The target was a 5'-deoxynucleotidase from Eubacteriales, a type of enzyme that removes the phosphate from deoxynucleotides. The binder was an antibody Fv, made of heavy and light variable domains.

Target sequence, possibly one domain of the protein: MPMVTTQAQGILSFIQQAESLKKHLRTAWSSDGRHESIAEHTWRMSLLAMCLLPYEQELNPAKVLKICLIHDLGEACEGDVSAILSEDKDNKAIREKVCLDQLLQSLEPQLRGEFLSLWQEYNEGHSAEAKFVRGVDKLETLIQHNQGLNPVNLDFAFNLEYGSEWTSRSETLSVLRTLIDNETSENAKKDKLKADADGHTTPNHAQNTP

Starting design: VH: EVQLVESGGGLVQPGGSLRLSCAASEFTLNTFEMSWVRQAPGKGLEWVSVILQRGRTYYADSVKGRFTISRDNSKNTLYLQMNSLRAEDTGVYYCARQLYYNGDYWGQGTLVTVSS VL: DIQMTQSPSSLSASVGDRVTITCQASQDIINDLNWYQQKPGKAPKLLIFDGSNLKTGVPSRFSASGSGTDFTFTISSLQPEDIATYYCHQMYRKPWTFGQGTRLEIK

Predicted starting complex, target first:
């Protein structure tokens, strides 16, 4: 069916609002020290998933890639969060759901329902595809931490355990995780040597949280 | 083809010791979590122990303090050292690589009989 | 530890019958539940992972559903080669416990 103007206006509005994912920053840095946005992370984890999917014949590849693209849409409103210092998964999911509902309201009901369903599948983490995407998400973060020109006190030793619950039960992700962990271990050694020479303080675990 | 081959089972008296081996082929053992699972004659499956990728270990309460899981990465071999054996430890012992969908492999098992 | 309770412990059915086995976890395990088939003298074989996902190569007559604490395994039309003991197995929290098993026989 051809797209009518009101449908196009809704899509344009949604895409314009999604710009916020390009502006919200993560606790990750490029090799030249630039703060990574959510959108950059989402792009590269989707690329990583695409590379891994030939080895994942039991997964639906279109669903995997769709989940990668949409899983962080609930973070579009991150700057509106109150100053609550403690947070649990239920409160975060509620805020992200509210944000997601607002972001999707300009889309036609069928498309809105599809995006919501994919986000819910990821957030619940029950399907094989959702679990795989969570693992890829963690691997991309670890890769970026290993490549980045990071602030002092990034805790590479913490990263050796980070996200292991999502990677340890997949053959593909376990193989890749081993290579990534070798680099993480080397970076932990380099940081210990620099800290001993410079007298730097204890690592800050908050810098490792995506 | 991935293969897991157990060995070292046999007849032992109560209080004795045995070491089980599991030789892995076609994959690098320390890339994955590896488990031991046992089955008493005519009974169900009982998880015994796991060793994680980075070497951390977990045990069922029924064997904790008596059994030790370990591996030798240069030989690509998993071990289960069983000490202070009891009659209720009698059964077939399997080693397994238990992953979600694309990596669940089990050996054929080795029989341990603990009897006077 | 998470206890897994299977029902029934044994079952006798005719070729072509629909067979249903249930498994109940003592606490919420989300969907980290697998179904294994074990034939006499053989190692267990994974049929279904994560509550409902059929492993590649497993016949479509096998299916499963559930999440949380209540899980169901179904054979839509029993075949002679399906004679085995079936186990549910949770991998949500160590120790990774098994159900006690359901022995399936042909009438």
């Amino acid at each position: 069916m051809p797209m009518v103007t009101t449908q196009a206006q809704g899509i344009l509005s949604f895409i314009q609002q999604a710009e916020s994912l390009k502006k919200h920053l993560r606790t990750a840095w490029s090799s030249d020290g630039r703060h990574e946005s959510i959108a950059e992370h989402t792009w590269r984890m989707s690329l990583l998933a695409m590379c891994l999917l030939p080895y994942e014949q039991e997964l639906n590849p279109a669903k995997v890639l769709k989940i990668c693209l949409i899983h962080d849409l609930g973070e579009a409103c991150e700057g509106d969060v109150s100053a609550i210092l403690s947070e649990d998964k239920d409160n975060k999911a509620i805020r992200e759901k509210v944000c997601l509902d607002q972001l999707l309201q300009s889309l036609e009901p069928q498309l809105r329902g599809e995006f919501l369903s994919l986000w819910q599948e990821y957030n619940e983490g029950h399907s094989a595809e959702a679990k795989f995407v969570r693992g890829v998400d963690k691997l991309e973060t670890l890769i970026q931490h290993n490549q980045g020109l990071n602030p002092v006190n990034l805790d590479f030793a913490f990263n050796l355990e980070y996200g292991s619950e999502w990677t340890s039960r997949s053959e593909t992700l376990s193989v890749l995780r081993t290579l990534i962990d070798n680099e993480t271990s080397e970076n932990a050694k380099k940081d210990k040597l620099k800290a001993d020479a410079d007298g730097h303080t204890t690592p800050n675990h908050a810098q490792n949280t995506p | 083809e991935v293969q897991l081959v157990e060995s070292g089972g046999g007849l032992v008296q109560p209080g004795g010791s045995l070491r089980l081996s599991c030789a892995a082929s076609e994959f690098t053992l320390n890339t994955f979590e590896m488990s031991w699972v046992r089955q008493a004659p005519g009974k169900g499956l009982e998880w015994v122990s796991v060793i994680l990728q980075r070497g951390r270990t977990y045990y069922a309460d029924s064997v904790k303090g008596r059994f030790t899981i370990s591996r030798d990465n240069s030989k690509n071999t998993l071990y289960l050292q069983m000490n202070s054996l009891r009659a209720e430890d009698t059964g077939v012992y399997y080693c397994a690589r238990q992953l979600y969908y694309n990596g669940d492999y089990w050996g054929q098992g080795t029989l341990v009989t603990v009897s006077s | 530890d998470i206890q897994m309770t299977q029902s029934p412990s044994s079952l006798s059915a005719s070729v072509g019958d629909r067979v249903t086995i249930t498994c109940q976890a003592s606490q919420d395990i989300i969907n980290d539940l697998n179904w294994y088939q074990q034939k006499p003298g053989k190692a267990p074989k994974l049929l279904i992972f994560d509550g409902s996902n059929l492993k590649t190569g497993v016949p479509s007559r096998f299916s499963a559903s559930g999440s949380g604490t209540d899980f169901t395994f179904t054979i839509s039309s029993l075949q002679p080669e399906d004679i085995a003991t079936y186990y549910c197995h949770q991998m949500y929290r160590k120790p990774w416990t098994f159900g006690q098993g359901t022995r399936l026989e042909i009438k």

The site was a polar patch of helices and loops. An acidic stretch at E56 and E58 ran into the hydrophobic L59, while H126 and the basic K131 formed a second feature. A third ran from S168 through R169, S170 and E171 to S174 and V175, with L160 and E161 nearby. Binder residues are always labelled heavy or light here, and unlabelled residues belong to the target. Numbering is sequential along each chain and follows no antibody scheme.

Every structure and binding effect described here came from computer modelling, and none was measured. A script chose the substitutions and made each candidate from the running best.

## Candidate 1: heavy 56 and light 32

Heavy R56->K / light D32->E was predicted to be beneficial. Heavy position 56, in CDR-H2, had no lasting contact with the target as either arginine or lysine. Light D32, in CDR-L1, had formed salt bridges with K131 and R169, and glutamate kept both. Elsewhere, light F49 in the framework came to rest against E58, while light D50 stopped packing against K131.

Glutamate carries the same charge as aspartate on a longer side chain, so it may have reached the basic pair more comfortably, although its effect was not isolated. Both substitutions were carried forward.

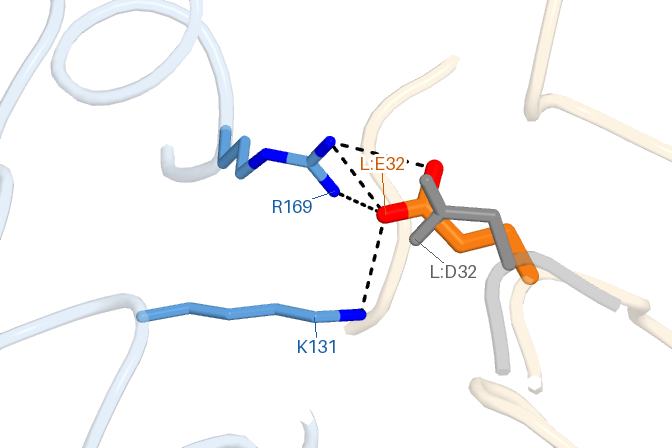
Light D32->E beside K131 and R169, with the old side chain in gray, the new one in orange and target residues in blue. Dashes in these pictures mark polar contacts in a single prediction; some don't hold up in repeat predictions, and the text doesn't count them.

## Candidate 2: heavy 28 and light 51

The pair heavy T28->P / light G51->A was predicted to be neutral. These positions lay in CDR-H1 and CDR-L2, and neither engaged the target before or after. Proline and alanine both restrict the backbone more than the residues they replaced, but any stiffening brought no clear benefit. The running best was unchanged.

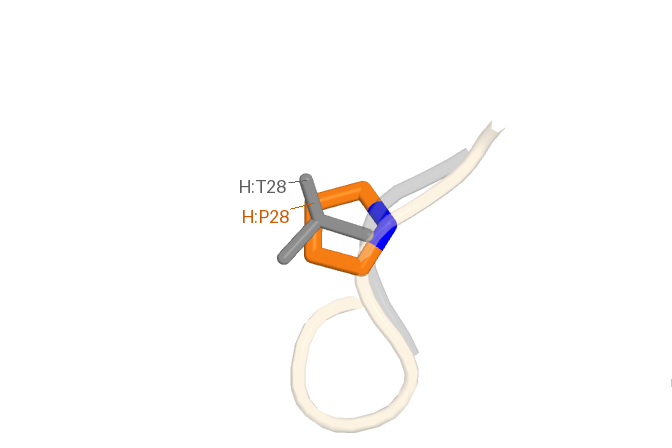
Heavy T28->P, with no target residue near enough to be drawn.

## Candidate 3: heavy 100 and light 32

With heavy Y100->H / light E32->K, predicted affinity decreased. Heavy Y100, in CDR-H3, had packed against R169. Histidine did so too, while also touching K131 and S170 and making a backbone hydrogen bond with R169. Light K32, however, gave up both salt bridges and placed a positive charge near K131.

Heavy E33 picked up a salt bridge with R169, and heavy R54 lost its own with E161. The charge reversal was the likeliest cause of the decline, apparently outweighing the new contacts. Neither substitution was kept.

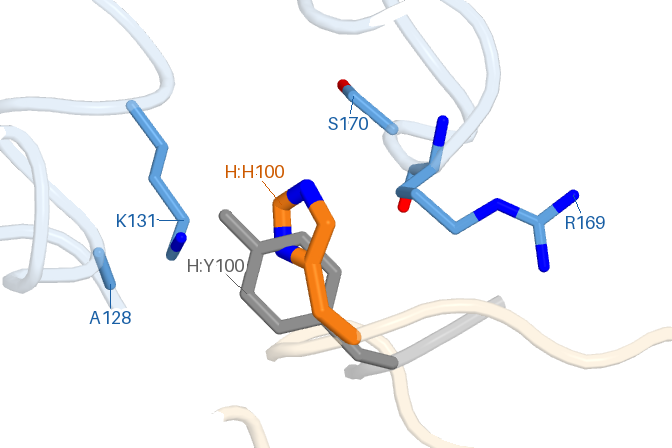
Heavy Y100->H with A128, K131, R169 and S170.

## Candidate 4: heavy 101 and light 32

Heavy Y101->F / light E32->V was expected to give a much weaker binder. Heavy Y101, in CDR-H3, had hydrogen bonded to E56 and lain against E56, E58, L59 and S170. Phenylalanine, lacking the hydroxyl, lost that bond and packed only against L59 and A128. Neighbouring heavy N102 also lost its hydrogen bonds to E56 and the E171 backbone.

Light V32 merely grazed K131 and R169, though light D50 gained a salt bridge with R169. Both substitutions removed polar groups that had partners on the target, so either could have been costly. The candidate was dropped.

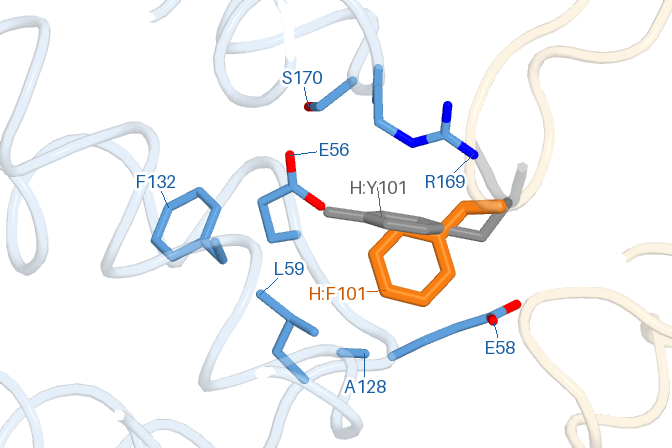
Heavy Y101->F among E56, E58, L59, A128, F132, R169 and S170.

## Candidate 5: heavy 104 and light 93

After heavy D104->N / light R93->K, predicted affinity increased. Neither position, in CDR-H3 and CDR-L3 respectively, held a steady contact with the target in either form. The differences appeared elsewhere: heavy Y100 made a backbone hydrogen bond with R169, and light K55 packed against E58.

Removing a negative charge from CDR-H3 might have helped the loop settle near an acidic surface, but the contacts did not establish a cause. This candidate became the running best.

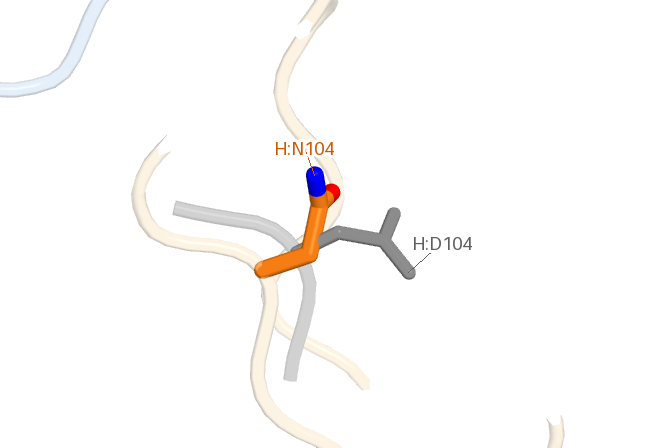
Heavy D104->N, with no target residue within drawing range.

## Candidate 6: heavy 29 and 33

Heavy L29->I / heavy E33->Q, both in CDR-H1, was expected to make a stronger binder. Heavy position 29 stayed clear of the target, and heavy position 33 only brushed S168 as either glutamate or glutamine. Some packing was even lost, between heavy T31 and S174 and from heavy Y101 and light K55 to E58.

The contacts did not explain the gain. One possibility is that a neutral amide was easier to accommodate at the interface than an unpaired carboxylate. Both substitutions joined the running best.

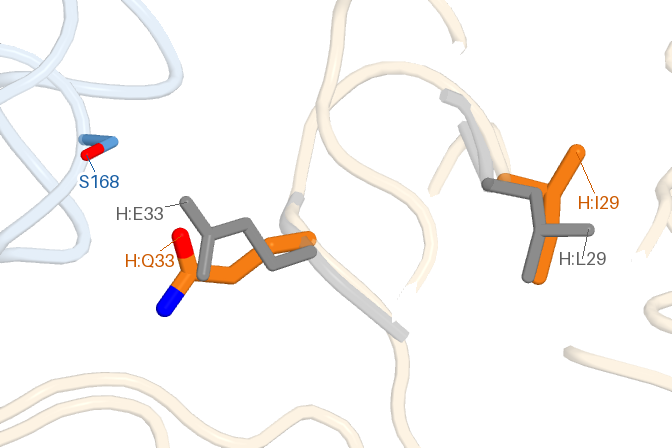
Heavy E33->Q and heavy L29->I, shown with S168.

## Candidate 7: heavy 54 and 99

Heavy R54->Q / heavy L99->V was predicted to be strongly deleterious. The long side chain of heavy R54, in CDR-H2, had rested on L160, whereas glutamine hardly reached L160, E161 or S164. In CDR-H3, heavy L99 had packed against S170 and E171, and valine shifted to R169 and S170.

Heavy Y100 lost its backbone hydrogen bond with R169, and heavy Y101 lost its bond to E56. A shorter residue branched close to the backbone may have unsettled the loop, though the lost arginine could also have mattered. The running best stood.

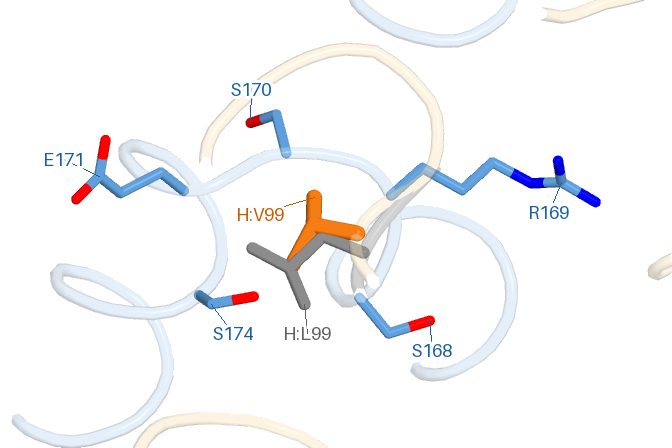
Heavy L99->V alongside S168, R169, S170, E171 and S174.

## Candidate 8: heavy 53 and light 32

For heavy Q53->H / light E32->D, predicted affinity went down. Heavy Q53, in CDR-H2, had only skimmed S168 and S174, while histidine packed against T178 and hydrogen bonded to D181. Light D32, meanwhile, lost both salt bridges and barely met R169.

Aspartate had made those bridges in the starting design, so it was capable of reaching. Together with the first candidate, this suggested that glutamate held them more reliably. Any benefit from the histidine could not be separated out, and neither substitution was retained.

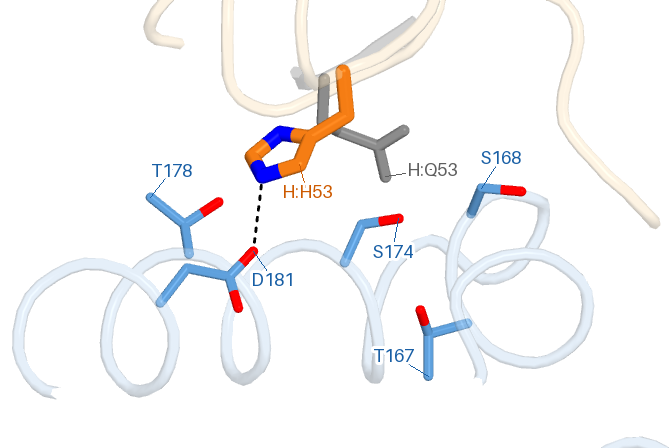
Heavy Q53->H with T167, S168, S174, T178 and D181.

## Candidate 9: heavy 102 and light 32

Predicted affinity fell sharply with heavy N102->R / light E32->Q. Heavy N102, in CDR-H3, had tied two parts of the site together, hydrogen bonding to E56 and the E171 backbone while packing against S170. Arginine traded all of this for a hydrogen bond to the Y55 backbone. Despite the acidic surroundings, it formed no salt bridge, perhaps because it was too long for the spot.

Light Q32 had the length of glutamate without the charge, and scarcely touched K131 or R169. Heavy Y101 also left L59, and light K55 lost its salt bridge with E58. The pair was discarded.

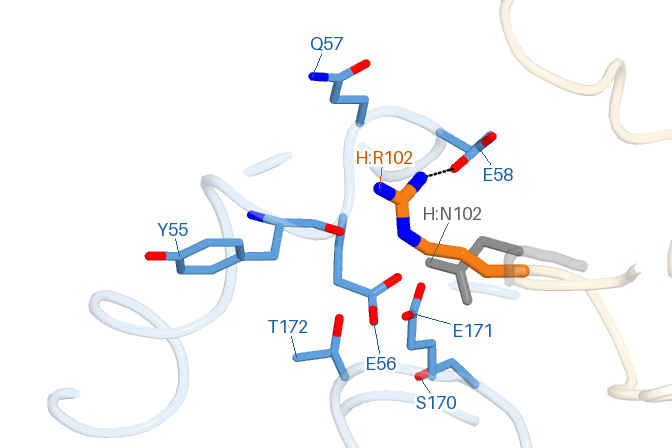
Heavy N102->R near Y55, E56, Q57, E58, S170, E171 and T172.

## Candidate 10: heavy 102 and light 50

The combination heavy N102->Y / light D50->E was expected to bind much more weakly. Tyrosine lost the asparagine's contacts and only grazed E58. Heavy Y101 came away from E56, and the backbone bond between heavy Y100 and R169 disappeared.

In CDR-L2, light E50 kept the aspartate's salt bridge with K131, packed against that lysine and added a bridge to R169. That looked favorable locally, making a second bulky replacement at heavy position 102 the more obvious suspect. Nothing was carried forward.

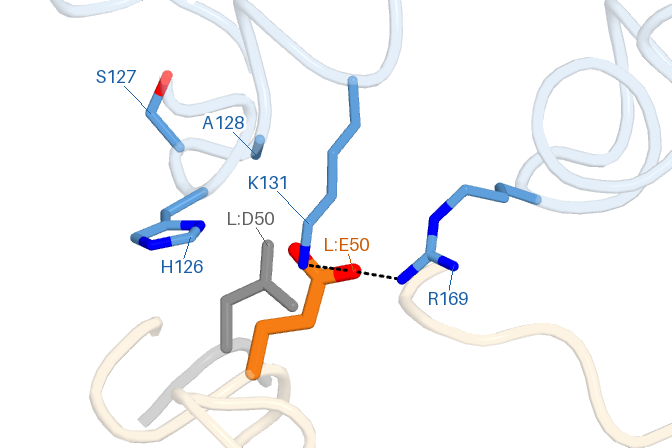
Light D50->E with H126, S127, A128, K131 and R169.

## Candidate 11: heavy 101 and light 32

Heavy Y101->G / light E32->G brought a large decrease in predicted affinity. Without its side chain, heavy position 101 lost E56, L59 and S170, keeping only a faint touch on E58. Light G32 made no steady contact at all.

Heavy N102 lost its hydrogen bonds, as it had beside phenylalanine, which hinted that the tyrosine helped position its neighbour. Glycine may also have made both loops more flexible. The running best remained in place.

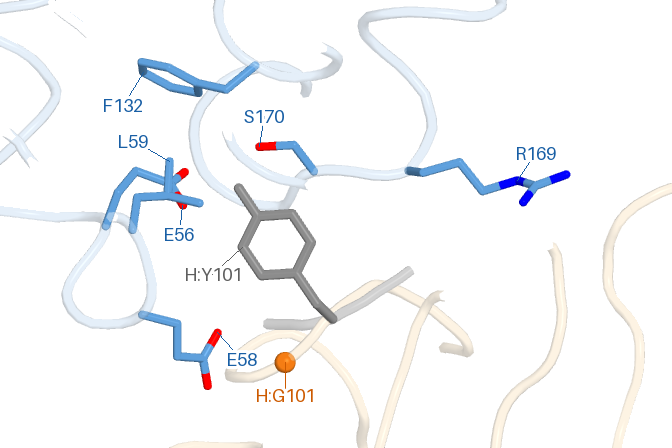
Heavy Y101->G with E56, E58, L59, F132, R169 and S170.

## Candidate 12: heavy 32 and light 50

Heavy F32->T / light D50->E was predicted to be highly deleterious. The ring of heavy F32, in CDR-H1, had covered E171, S174 and V175, while the smaller threonine made only glancing contact with E171 and S174. Light E50 again bridged K131 and R169, and heavy T31 gained packing against T178.

The lost aromatic surface was a plausible cause. However, light E50 had now appeared in two poor candidates, and a cost of its own, such as crowding negative charge near light E32, could not be excluded. Both substitutions were rejected.

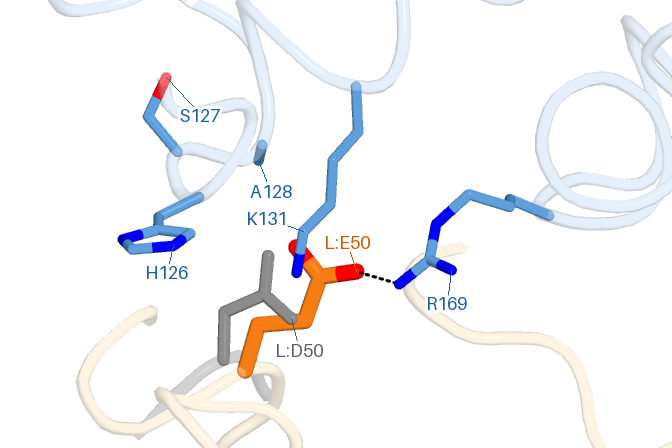
Light D50->E next to H126, S127, A128, K131 and R169.

## Candidate 13: light 55 and 56

Light K55->N / light T56->N, both in CDR-L2, was expected to yield a weaker binder. Light K55 had formed a salt bridge with E58, and light T56 had hydrogen bonded to it through both backbone and side chain. The asparagines made none of these bonds: light N55 brushed E58, and light N56 simply packed against it.

Heavy Y101 also shifted from L59 toward E58 and R169. Generic polarity seemed a poor replacement for a matched charge and well-placed hydrogen bond donors, and the pair was not kept.

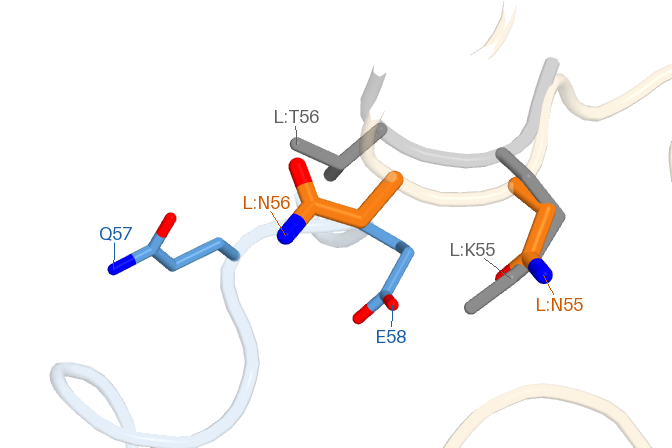
Light K55->N and light T56->N beside Q57 and E58.

## Candidate 14: heavy 99 and light 30

With heavy L99->F / light I30->L, predicted affinity dropped steeply. Light position 30, in CDR-L1, packed against H126 either way. Heavy F99 left E171 and lay against S168, R169 and S170. Around it, heavy Y100 lost its backbone bond with R169, heavy Y101 lost L59, and heavy N102 lost its packing on S170.

Both a smaller and a larger residue at heavy position 99 had now coincided with a disturbed CDR-H3, suggesting that leucine's particular shape mattered. The running best was retained.

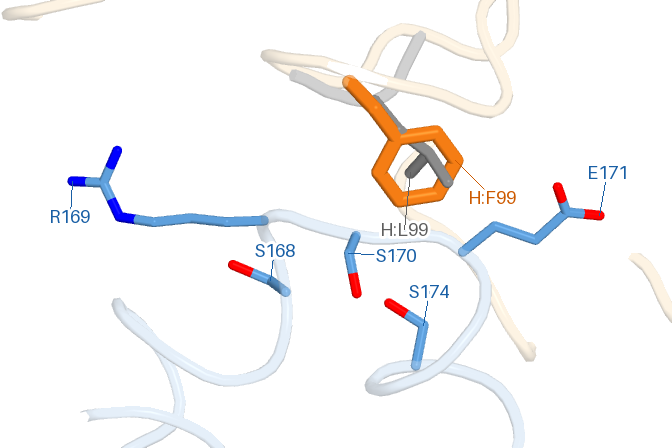
Heavy L99->F with S168, R169, S170, E171 and S174.

## Candidate 15: heavy 100 and light 55

Heavy Y100->R / light K55->R was expected to be a far weaker binder. Heavy R100 preserved the backbone bond and packing with R169, but brought its own positive charge close to that arginine. Light R55, although still basic, lost the salt bridge and hardly touched E58. Heavy Y101 also slipped off L59.

Repulsion at one position and poorer geometry at the other could each have contributed. Neither substitution was adopted.

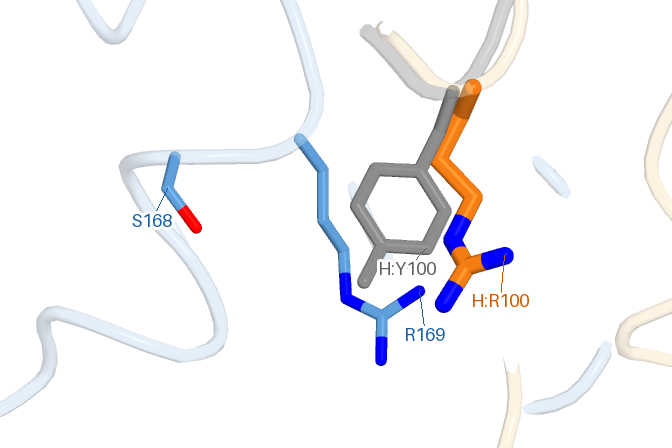
Heavy Y100->R beside S168 and R169.

## The best design

The best design overall was candidate 6, which carried heavy L29->I / heavy E33->Q / heavy R56->K / heavy D104->N / light D32->E / light R93->K. It was predicted to bind much more strongly than the starting design, and its interface was modelled with confidence. Of these substitutions, only light E32 made firm contact with the target.

Final design: VH: EVQLVESGGGLVQPGGSLRLSCAASEFTINTFQMSWVRQAPGKGLEWVSVILQRGKTYYADSVKGRFTISRDNSKNTLYLQMNSLRAEDTGVYYCARQLYYNGNYWGQGTLVTVSS VL: DIQMTQSPSSLSASVGDRVTITCQASQDIINELNWYQQKPGKAPKLLIFDGSNLKTGVPSRFSASGSGTDFTFTISSLQPEDIATYYCHQMYKKPWTFGQGTRLEIK

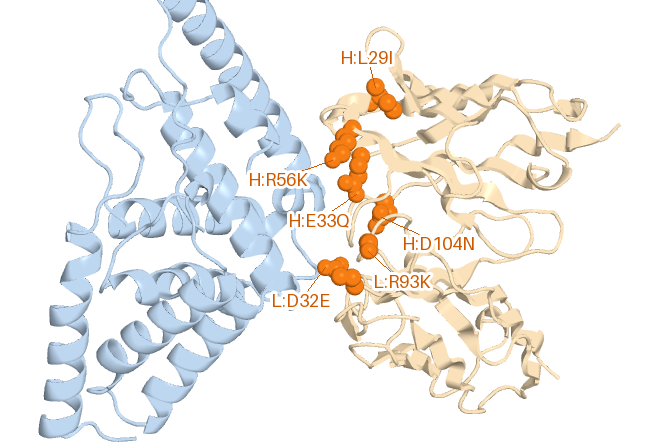
The whole final complex, with the target in pale blue, the binder in pale orange and side chains that differ from the start as orange spheres.

## What this target wants

The predictions favored an acidic light chain surface facing K131 and R169, with glutamate at light 32 and aspartate at light 50. Every candidate that replaced light E32 fared worse. Nearby, light I30 and light N31 held H126, while E58 was best served by light K55 and light T56, with light F49 packed alongside.

On the heavy chain, they favored an intact CDR-H3: heavy R97 paired with E171, heavy L99 against S170 and E171, and an uncharged aromatic heavy Y100 on R169. Heavy Y101 supplied a ring for L59 and a hydroxyl for E56, and the compact amide of heavy N102 linked E56 to the E171 backbone. Heavy F32 covered the surface around S174 and V175, and heavy R54 reached L160.

Because substitutions came in pairs, these preferences remained inferences. The predictions argued against adding positive charge near K131 or R169, resizing heavy 99 or heavy 102, and stripping the aromatic rings or the hydroxyl of heavy Y101. They favored modest substitutions around the established contacts, and new contacts did not pay off in candidates that broke those existing ones.